The starting design is a 113-residue nanobody against the quinol monooxygenase YgiN from Eubacteriales. All structures and outcomes here are computed predictions, and none comes from an assay.

Target sequence: MIIDLIKFTAKTDCIDSAIRAMKTQTAQNRRDEGCLMSHVFQSGRNPAELYMLLGWENREALEKHLAAPHDAEFRADMDDKIAGPPEFFDWTQLV

Starting nanobody: QVQLVESGGGLVQPGRSLRLSCAASGYTVSSAYVAWYRQAPGKQRELVASILGDGSTDYADSVKGRFTISRDNGKNTVYLQMNSLKPEDTAVYYCNVGGWRYWGQGTQVTVSS

This is the structural model for those sequences.
């Protein structure tokens, strides 16, 4: 399983609209072939810090997702709501 | 393996033009969201221009009317035409695809009188 953890920092006046965009994307991700999990989290310390946790069966499934029209639409929607590019974490599942 | 190679940067005088190129391999740009970002020293990387698979475009207010993003699907390449360059446009310019995952190494643009 490929784990993809992504941190978004929303602009202060865009927190609610960023959450709505991420919720929509989560629902669409779960329909993508090879999507094993898709979750959205908000930091309890800083409400502008939002996380997306994705699990993909393999690299091919991830790459199909990245090329999907709904992912392009999500990115276009999010780019003006975030303070800069999101942060990616390179994680290995241990259990 | 995805590779993005930016080119076309340089040192130019204010009011001049540059055309940046982003040649992609291992990733098809024709249906993708492709974006140009820039980063000036000591600042956050900021969105400059984007193009969707259907050809629709968006621009930062600071570059609107001066910059034009375009795509050549036959060459798997995205361009940024930068006209009427200003000192404030001085930055490293990056192209980005794949949901913010894939970046080039960047190309330096310096606008100085």
């Amino acid at each position: 399983m490929i784990i993809d953890l992504i941190k978004f920092t929303a602009k202060t006046d865009c927190i609610d609209s960023a959450i709505r965009a991420m919720k929509t994307q989560t629902a669409q991700n779960r329909r993508d072939e090879g999507c094993l999990m898709s979750h959205v989290f908000q930091s309890g310390r800083n409400p502008a810090e939002l996380y997306m946790l994705l699990g993909w069966e393999n690299r091919e499934a991830l790459e199909k997702h990245l090329a999907a029209p709904h992912d392009a639409e999500f990115r276009a929607d999010m780019d003006d709501k975030i303070a800069g590019p999101p942060e990616f974490f390179d994680w290995t599942q241990l259990v | 393996q995805v590779q993005l190679v930016e080119s076309g940067g340089g040192l130019v005088q204010p009011g001049r033009s540059l055309r940046l190129s982003c040649a992609a391999s291992g990733y098809t740009v024709s249906s993708a969201y492709v974006a140009w970002y820039r980063q000036a020293p000591g600042k956050q990387r900021e969105l400059v221009a984007s193009i969707l698979g259907d050809g629709s475009t968006d621009y930062a207010d600071s570059v609107k009317g001066r910059f034009t993003i375009s795509r050549d699907n036959g060459k798997n390449t995205v361009y940024l035409q930068m006209n009427s360059l200003k000192p404030e446009d001085t930055a490293v310019y990056y192209c980005n695809v794949g949901g913010w995952r894939y970046w080039g190494q960047g190309t330096q643009v310096t606008v100085s009188s």

Numbering runs sequentially along each chain, without an antibody scheme. The nanobody sits against a helical stretch of the target, from L66 to D79, and the neighbouring loop and strands. Its CDR3 residue W100 lies among target F8, F74, R75, M78, D79, I82, P85, P86 and F88, and hydrogen bonds to D79. Next door, R101 forms a salt bridge with target D4 and leans on L66 and F88, while N96 hydrogen bonds to target R75.

Y33 in CDR1 covers target A72, R75 and A76 and hydrogen bonds to D79, and L52 in CDR2 meets A72. The framework takes part too: Y37, R45 and W103 rest against target P85, L47 touches D79, and Y37 hydrogen bonds to D79. Each variant is built on and compared with the baseline, meaning the best design so far.

## Variant 1: G53Y

The model says G53Y weakens the interface. G53, in CDR2, has no steady contact with the target, and with tyrosine there the nanobody has no reliable placement. Replacing glycine adds bulk and restricts the backbone, but the contacts don't show whether either matters here. The baseline stays.

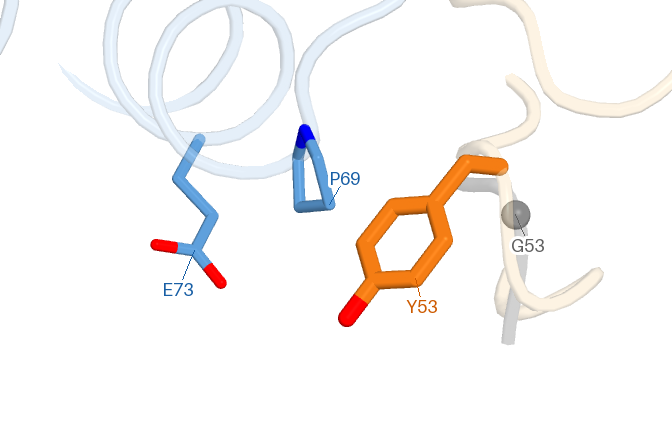
G53Y near target P69 and E73, with the old side chain gray, the new one orange and target residues blue. Each close-up shows one of several predicted models, with close polar atoms joined by dashes; the text follows the consensus of the predictions, so the two can differ.

## Variant 2: W100M

Predicted binding after W100M is much weaker. Tryptophan spans a largely hydrophobic patch, from target F8 and F74 to P86 and F88, and hydrogen bonds to D79. Methionine gives no dependable pose. It is greasy too, but probably cannot replace the broad, rigid ring system and its NH donor. W100 stays.

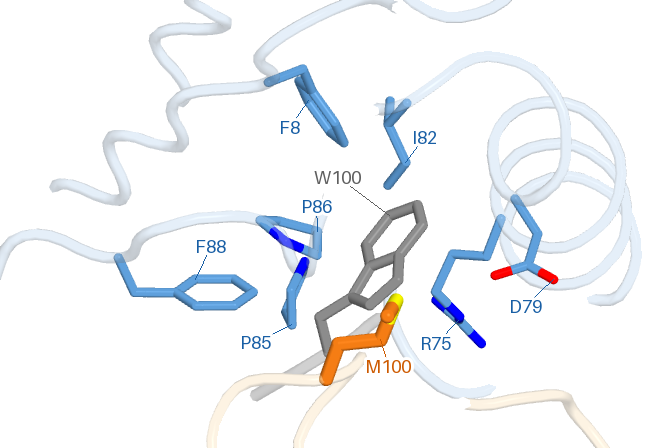
W100M with target F8, R75, D79, I82, P85, P86 and F88.

## Variant 3: S31N, R101I, Y102F

There is reason to expect that S31N, R101I and Y102F together make binding much weaker. No convincing complex emerges, and the set is dropped. S31 in CDR1 has no steady contact, and Y102 in CDR3 only grazes target R59, E63 and L66. That makes R101I the natural suspect, since isoleucine cannot pair with target D4, but the substitutions are not separated.

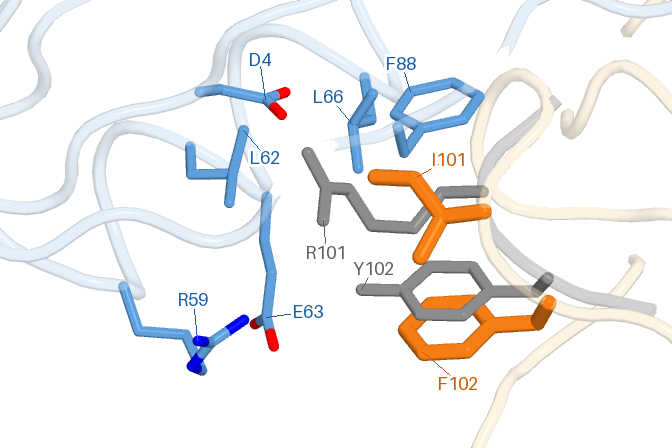
R101I and Y102F with target D4, R59, L62, E63, L66 and F88.

## Variant 4: G98D

Here is the call for G98D: predicted binding is sharply down. G98, in CDR3, just brushes target L66 and R75. An aspartate might seem a good partner for that arginine, yet the model cannot settle on a pose. The loop may need glycine's flexibility or lack room for a side chain, and the glycine is kept.

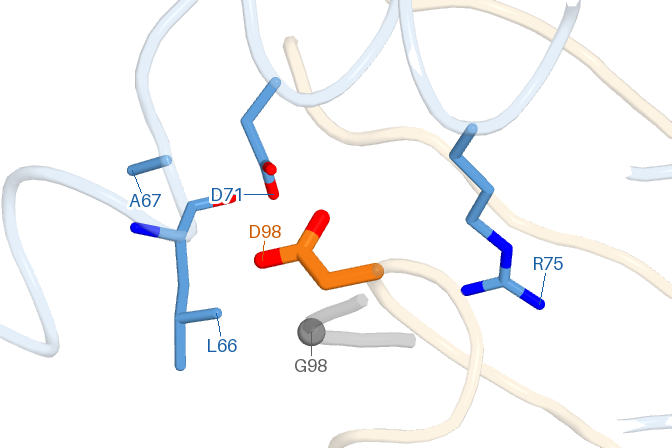
G98D laid onto the earlier design's pose, with target L66, A67, D71 and R75.

## Variant 5: W100Y

The model says W100Y greatly weakens the interface. Tyrosine retains an aromatic ring and a hydrogen bond donor, but yields no trustworthy pose. Its smaller ring probably covers less of the patch around target F8 and F88, and its hydroxyl would sit differently from the indole NH relative to D79. The baseline is unchanged.

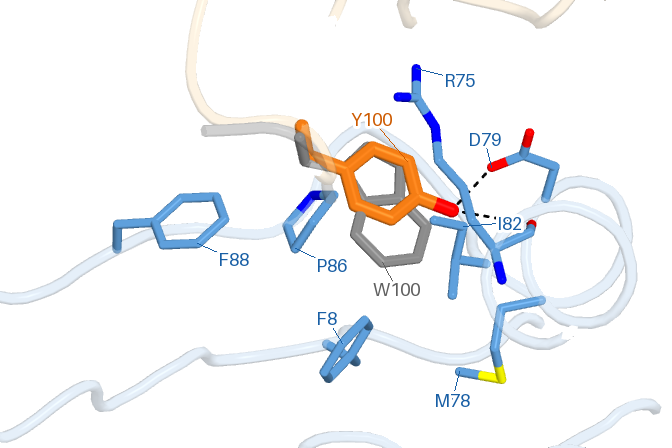
W100Y with target F8, R75, M78, D79, I82, P86 and F88.

## Variant 6: G53Y, D58A, G99S

Binding after G53Y, D58A and G99S is predicted to be stronger. Where G53 had no steady contact, Y53 lies against target P69, A72 and E73 and hydrogen bonds to E73. In CDR3, G99 only skimmed target L66, D71, R75 and F88, whereas S99 hydrogen bonds to D71. Position 58, in CDR2, makes no steady contact before or after.

Both new hydroxyls find acidic partners on the helix, a plausible source of the gain. However, G53Y fared worse alone, so its effect appears to depend on its company, and no single substitution can take the credit. All three enter the baseline.

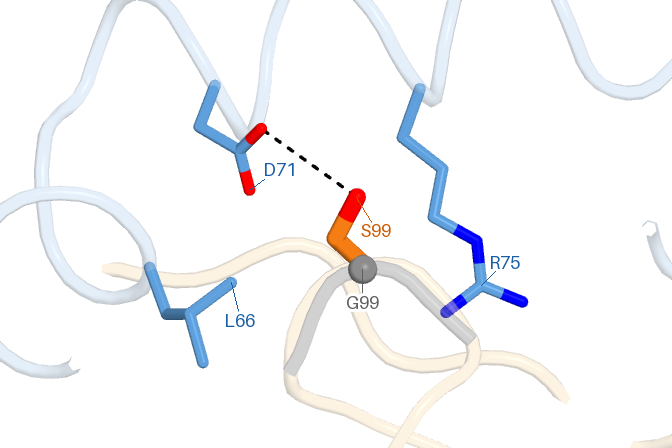
G99S with target L66, D71 and R75.

## Variant 7: R101P

There is reason to expect that R101P makes binding far weaker. The salt bridge to target D4 and the contacts with L66 and F88 disappear, and the nanobody adopts a different pose, with P101 against target R75. Proline both removes the charge and constrains the backbone, and either could upset CDR3. R101 stays.

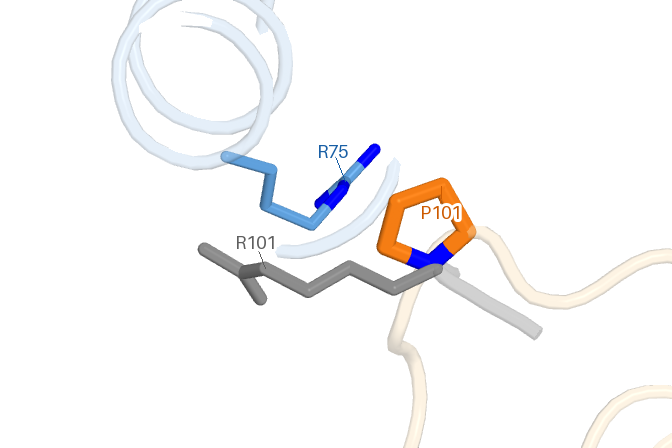
R101P with target R75, the old binder laid onto the new pose.

## Variant 8: S31V

The call for S31V is that predicted binding is about flat. Serine makes only glancing contact with target A67, and valine has no steady partner. A hydrophobic side chain seems to gain nothing at this edge of the interface, so serine remains.

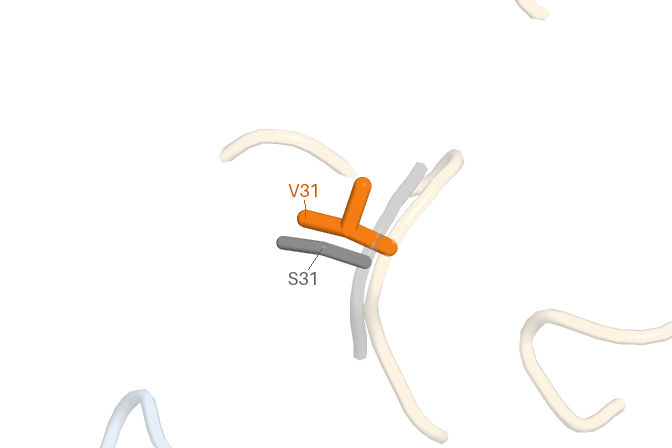
S31V, with no target residue close enough to be drawn.

## Variant 9: Y27F, W100Y, R101I

The model says Y27F, W100Y and R101I together weaken the interface severely. There is no reliable pose, and none is kept. Y27, in CDR1, only grazes target L66, while the other substitutions remove the tryptophan's broad contact and the salt bridge to target D4. W100Y was already very damaging alone, so this says little about phenylalanine at 27.

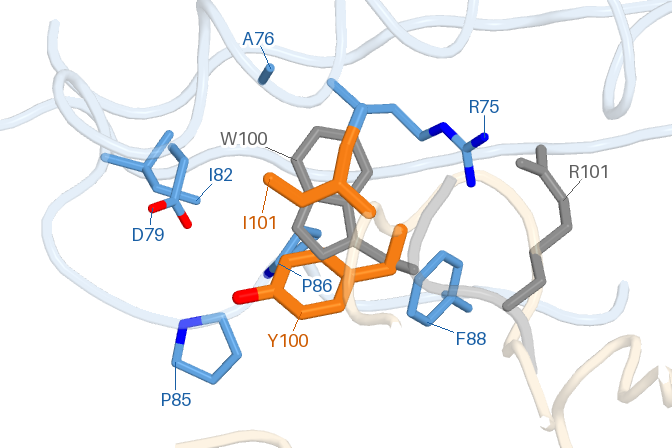
W100Y and R101I with target R75, A76, D79, I82, P85, P86 and F88.

## Variant 10: Y33W

Modelled binding after Y33W is much weaker. Tryptophan touches the same target residues as tyrosine, A72, R75, A76 and D79, but loses the hydrogen bond to D79. Binder S99 also picks up contact with R75. The larger ring may sit awkwardly against the helix, though these modest contact changes don't explain so large a drop. The substitution is not kept.

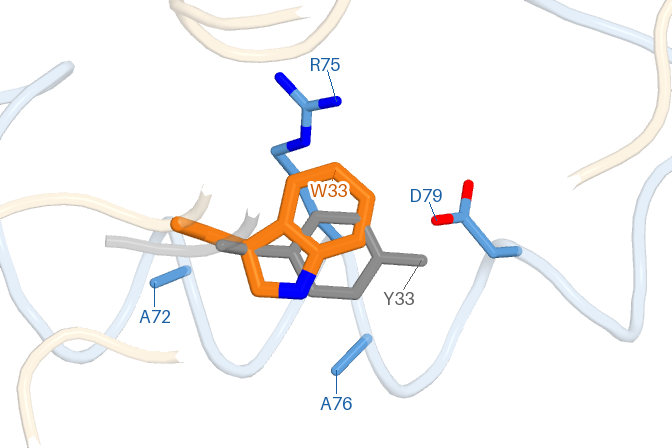
Y33W with target A72, R75, A76 and D79.

## Variant 11: Y27W

There is reason to expect that Y27W makes binding stronger. Tyrosine hardly reaches target L66, whereas tryptophan rests properly against it. The wider ring probably buries more of the leucine's nonpolar surface. W27 joins the baseline.

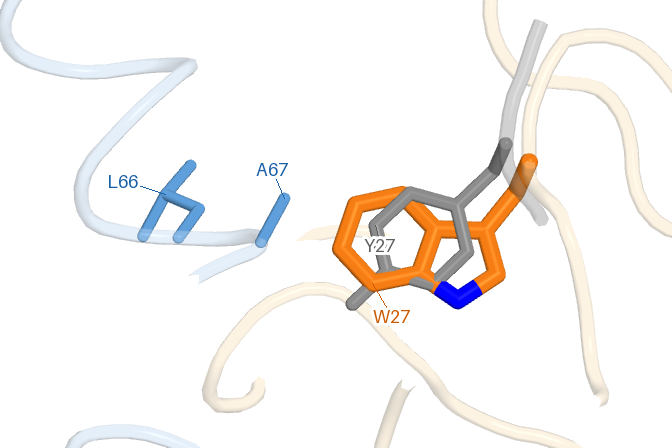
Y27W with target L66 and A67.

## Variant 12: Y33L

Here is the call for Y33L: predicted binding is up. Leucine keeps the contacts with target A72, R75 and A76 but gives up D79, hydrogen bond included. Binder W27 now reaches target A67 as well.

The lost hydrogen bond is therefore unlikely to explain the Y33W result by itself. Size fits both results better: a compact hydrophobic side chain may let CDR1 settle more snugly against this alanine-bearing face of the helix. L33 is carried forward.

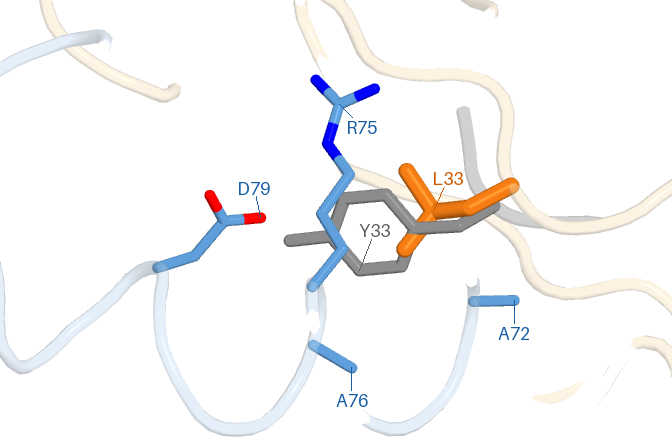
Y33L with target A72, R75, A76 and D79.

## Variant 13: W100F

The model says W100F weakens the interface drastically, leaving no credible pose. Phenylalanine should suit target F8, F74 and F88 chemically, but it is smaller than tryptophan and cannot hydrogen bond to D79. Taken with methionine and tyrosine, this suggests the site wants the indole's particular shape and donor position. W100 stays.

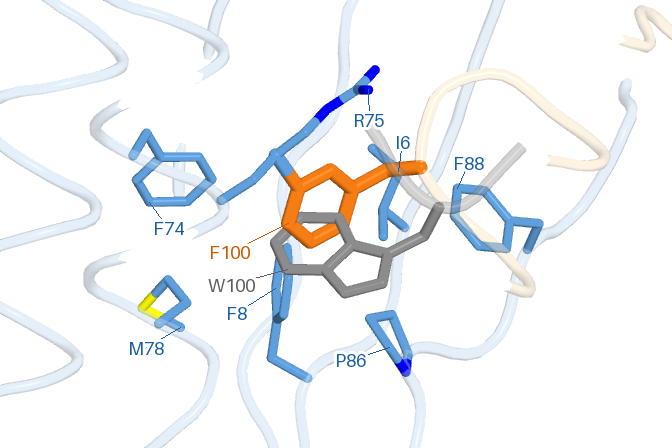
W100F with target I6, F8, F74, R75, M78, P86 and F88.

## Variant 14: S31N, L33V, R101K

Binding after S31N, L33V and R101K is computed to be far weaker. The nanobody has no dependable placement, and the baseline holds. S31 only brushes target A67. Valine may be too short to copy leucine's contacts with target A72, R75 and A76, and lysine keeps the charge but lacks arginine's flat, forked group for pairing with D4. This variant cannot apportion the loss.

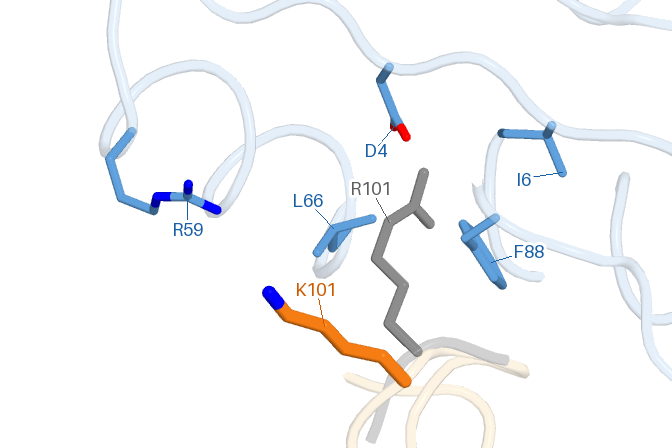
R101K laid onto the earlier design's pose, with target D4, I6, R59, L66 and F88.

## Variant 15: A32L

There is reason to expect that A32L makes binding weaker. A32, in CDR1, sits against target A67, and leucine extends that contact to A72. Binder L52 gains contact with A72, and W100 with D79. However, W27 loses both L66 and A67, and L33 loses A72. The extra bulk appears to displace useful neighbours, so alanine is retained.

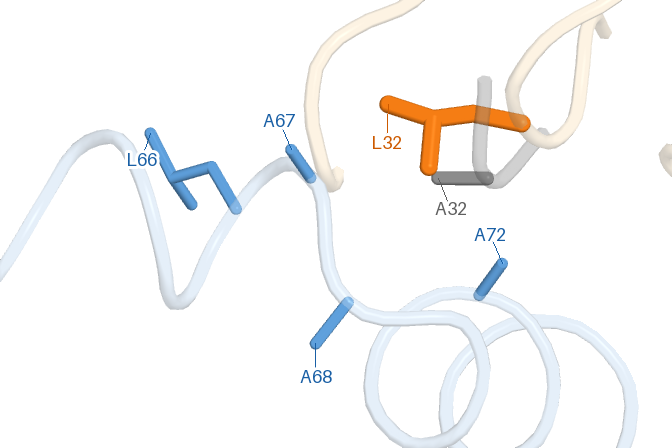
A32L with target L66, A67, A68 and A72.

## Variant 16: S31D

For S31D, the call is that predicted binding is roughly flat. Aspartate makes firmer contact with target A67 than serine does, but an alanine side chain offers a carboxylate no partner. As with valine, the position seems fairly indifferent, and S31 stays.

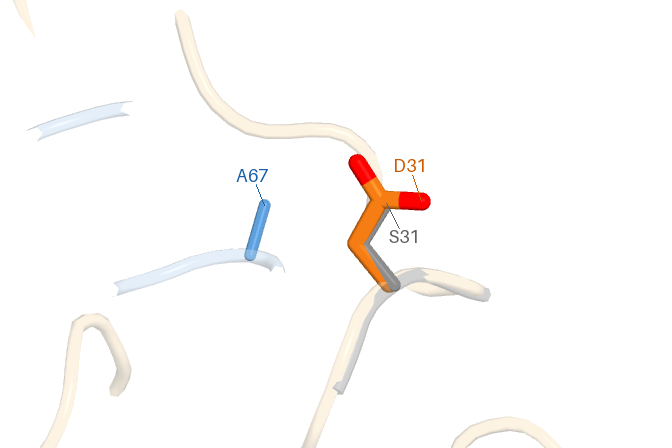
S31D with target A67.

## Variant 17: G98F

The model says G98F greatly weakens the interface. Glycine lies only lightly against target L66, and phenylalanine gives no reliable pose despite being a reasonable chemical match for leucine. Since both an acidic and an aromatic replacement fare badly, space or backbone shape is the likelier constraint. G98 is kept.

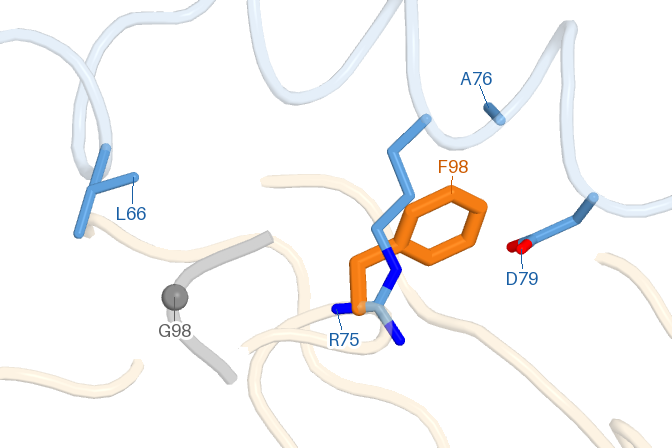
G98F laid onto the earlier design's pose, with target L66, R75, A76 and D79.

## What the target favors

The best design is variant 12, carrying Y27W, Y33L, G53Y, D58A and G99S. It has a confidently modelled interface and is predicted to bind far better than the start.

Final sequence: QVQLVESGGGLVQPGRSLRLSCAASGWTVSSALVAWYRQAPGKQRELVASILYDGSTAYADSVKGRFTISRDNGKNTVYLQMNSLKPEDTAVYYCNVGSWRYWGQGTQVTVSS

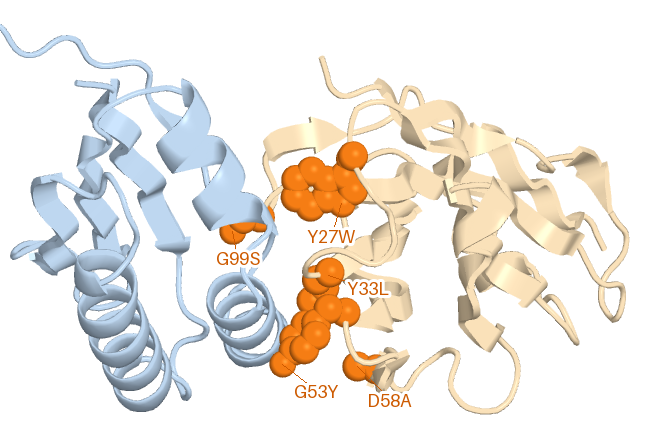
The final complex, with the target pale blue, the binder pale orange and side chains that differ from the start as orange spheres.

The predictions favor a CDR3 with tryptophan at 100, covering the target's hydrophobic patch and hydrogen bonding to D79, and arginine at 101, paired with target D4. They also favor glycine at 98. Binder N96 keeps its bond to target R75, and the framework contacts with D79 and P85 persist, though none of these is tested.

In CDR1, the preference is for a large aromatic at 27 against target L66 and A67, a small residue at 32, and leucine at 33 against A72, R75 and A76. Position 31 tolerates valine or aspartate without benefit. Hydroxyls at 53 and 99 suit target E73 and D71, but the evidence supports them only as a set with D58A.

The predictions argue against replacing W100, even with another aromatic, against proline at 101, and against aspartate or phenylalanine at 98. Other replacements for R101 fare badly too, though only in combinations. Avoid extra bulk at 32 and 33, where a close fit to the helix seems to matter more than a larger side chain.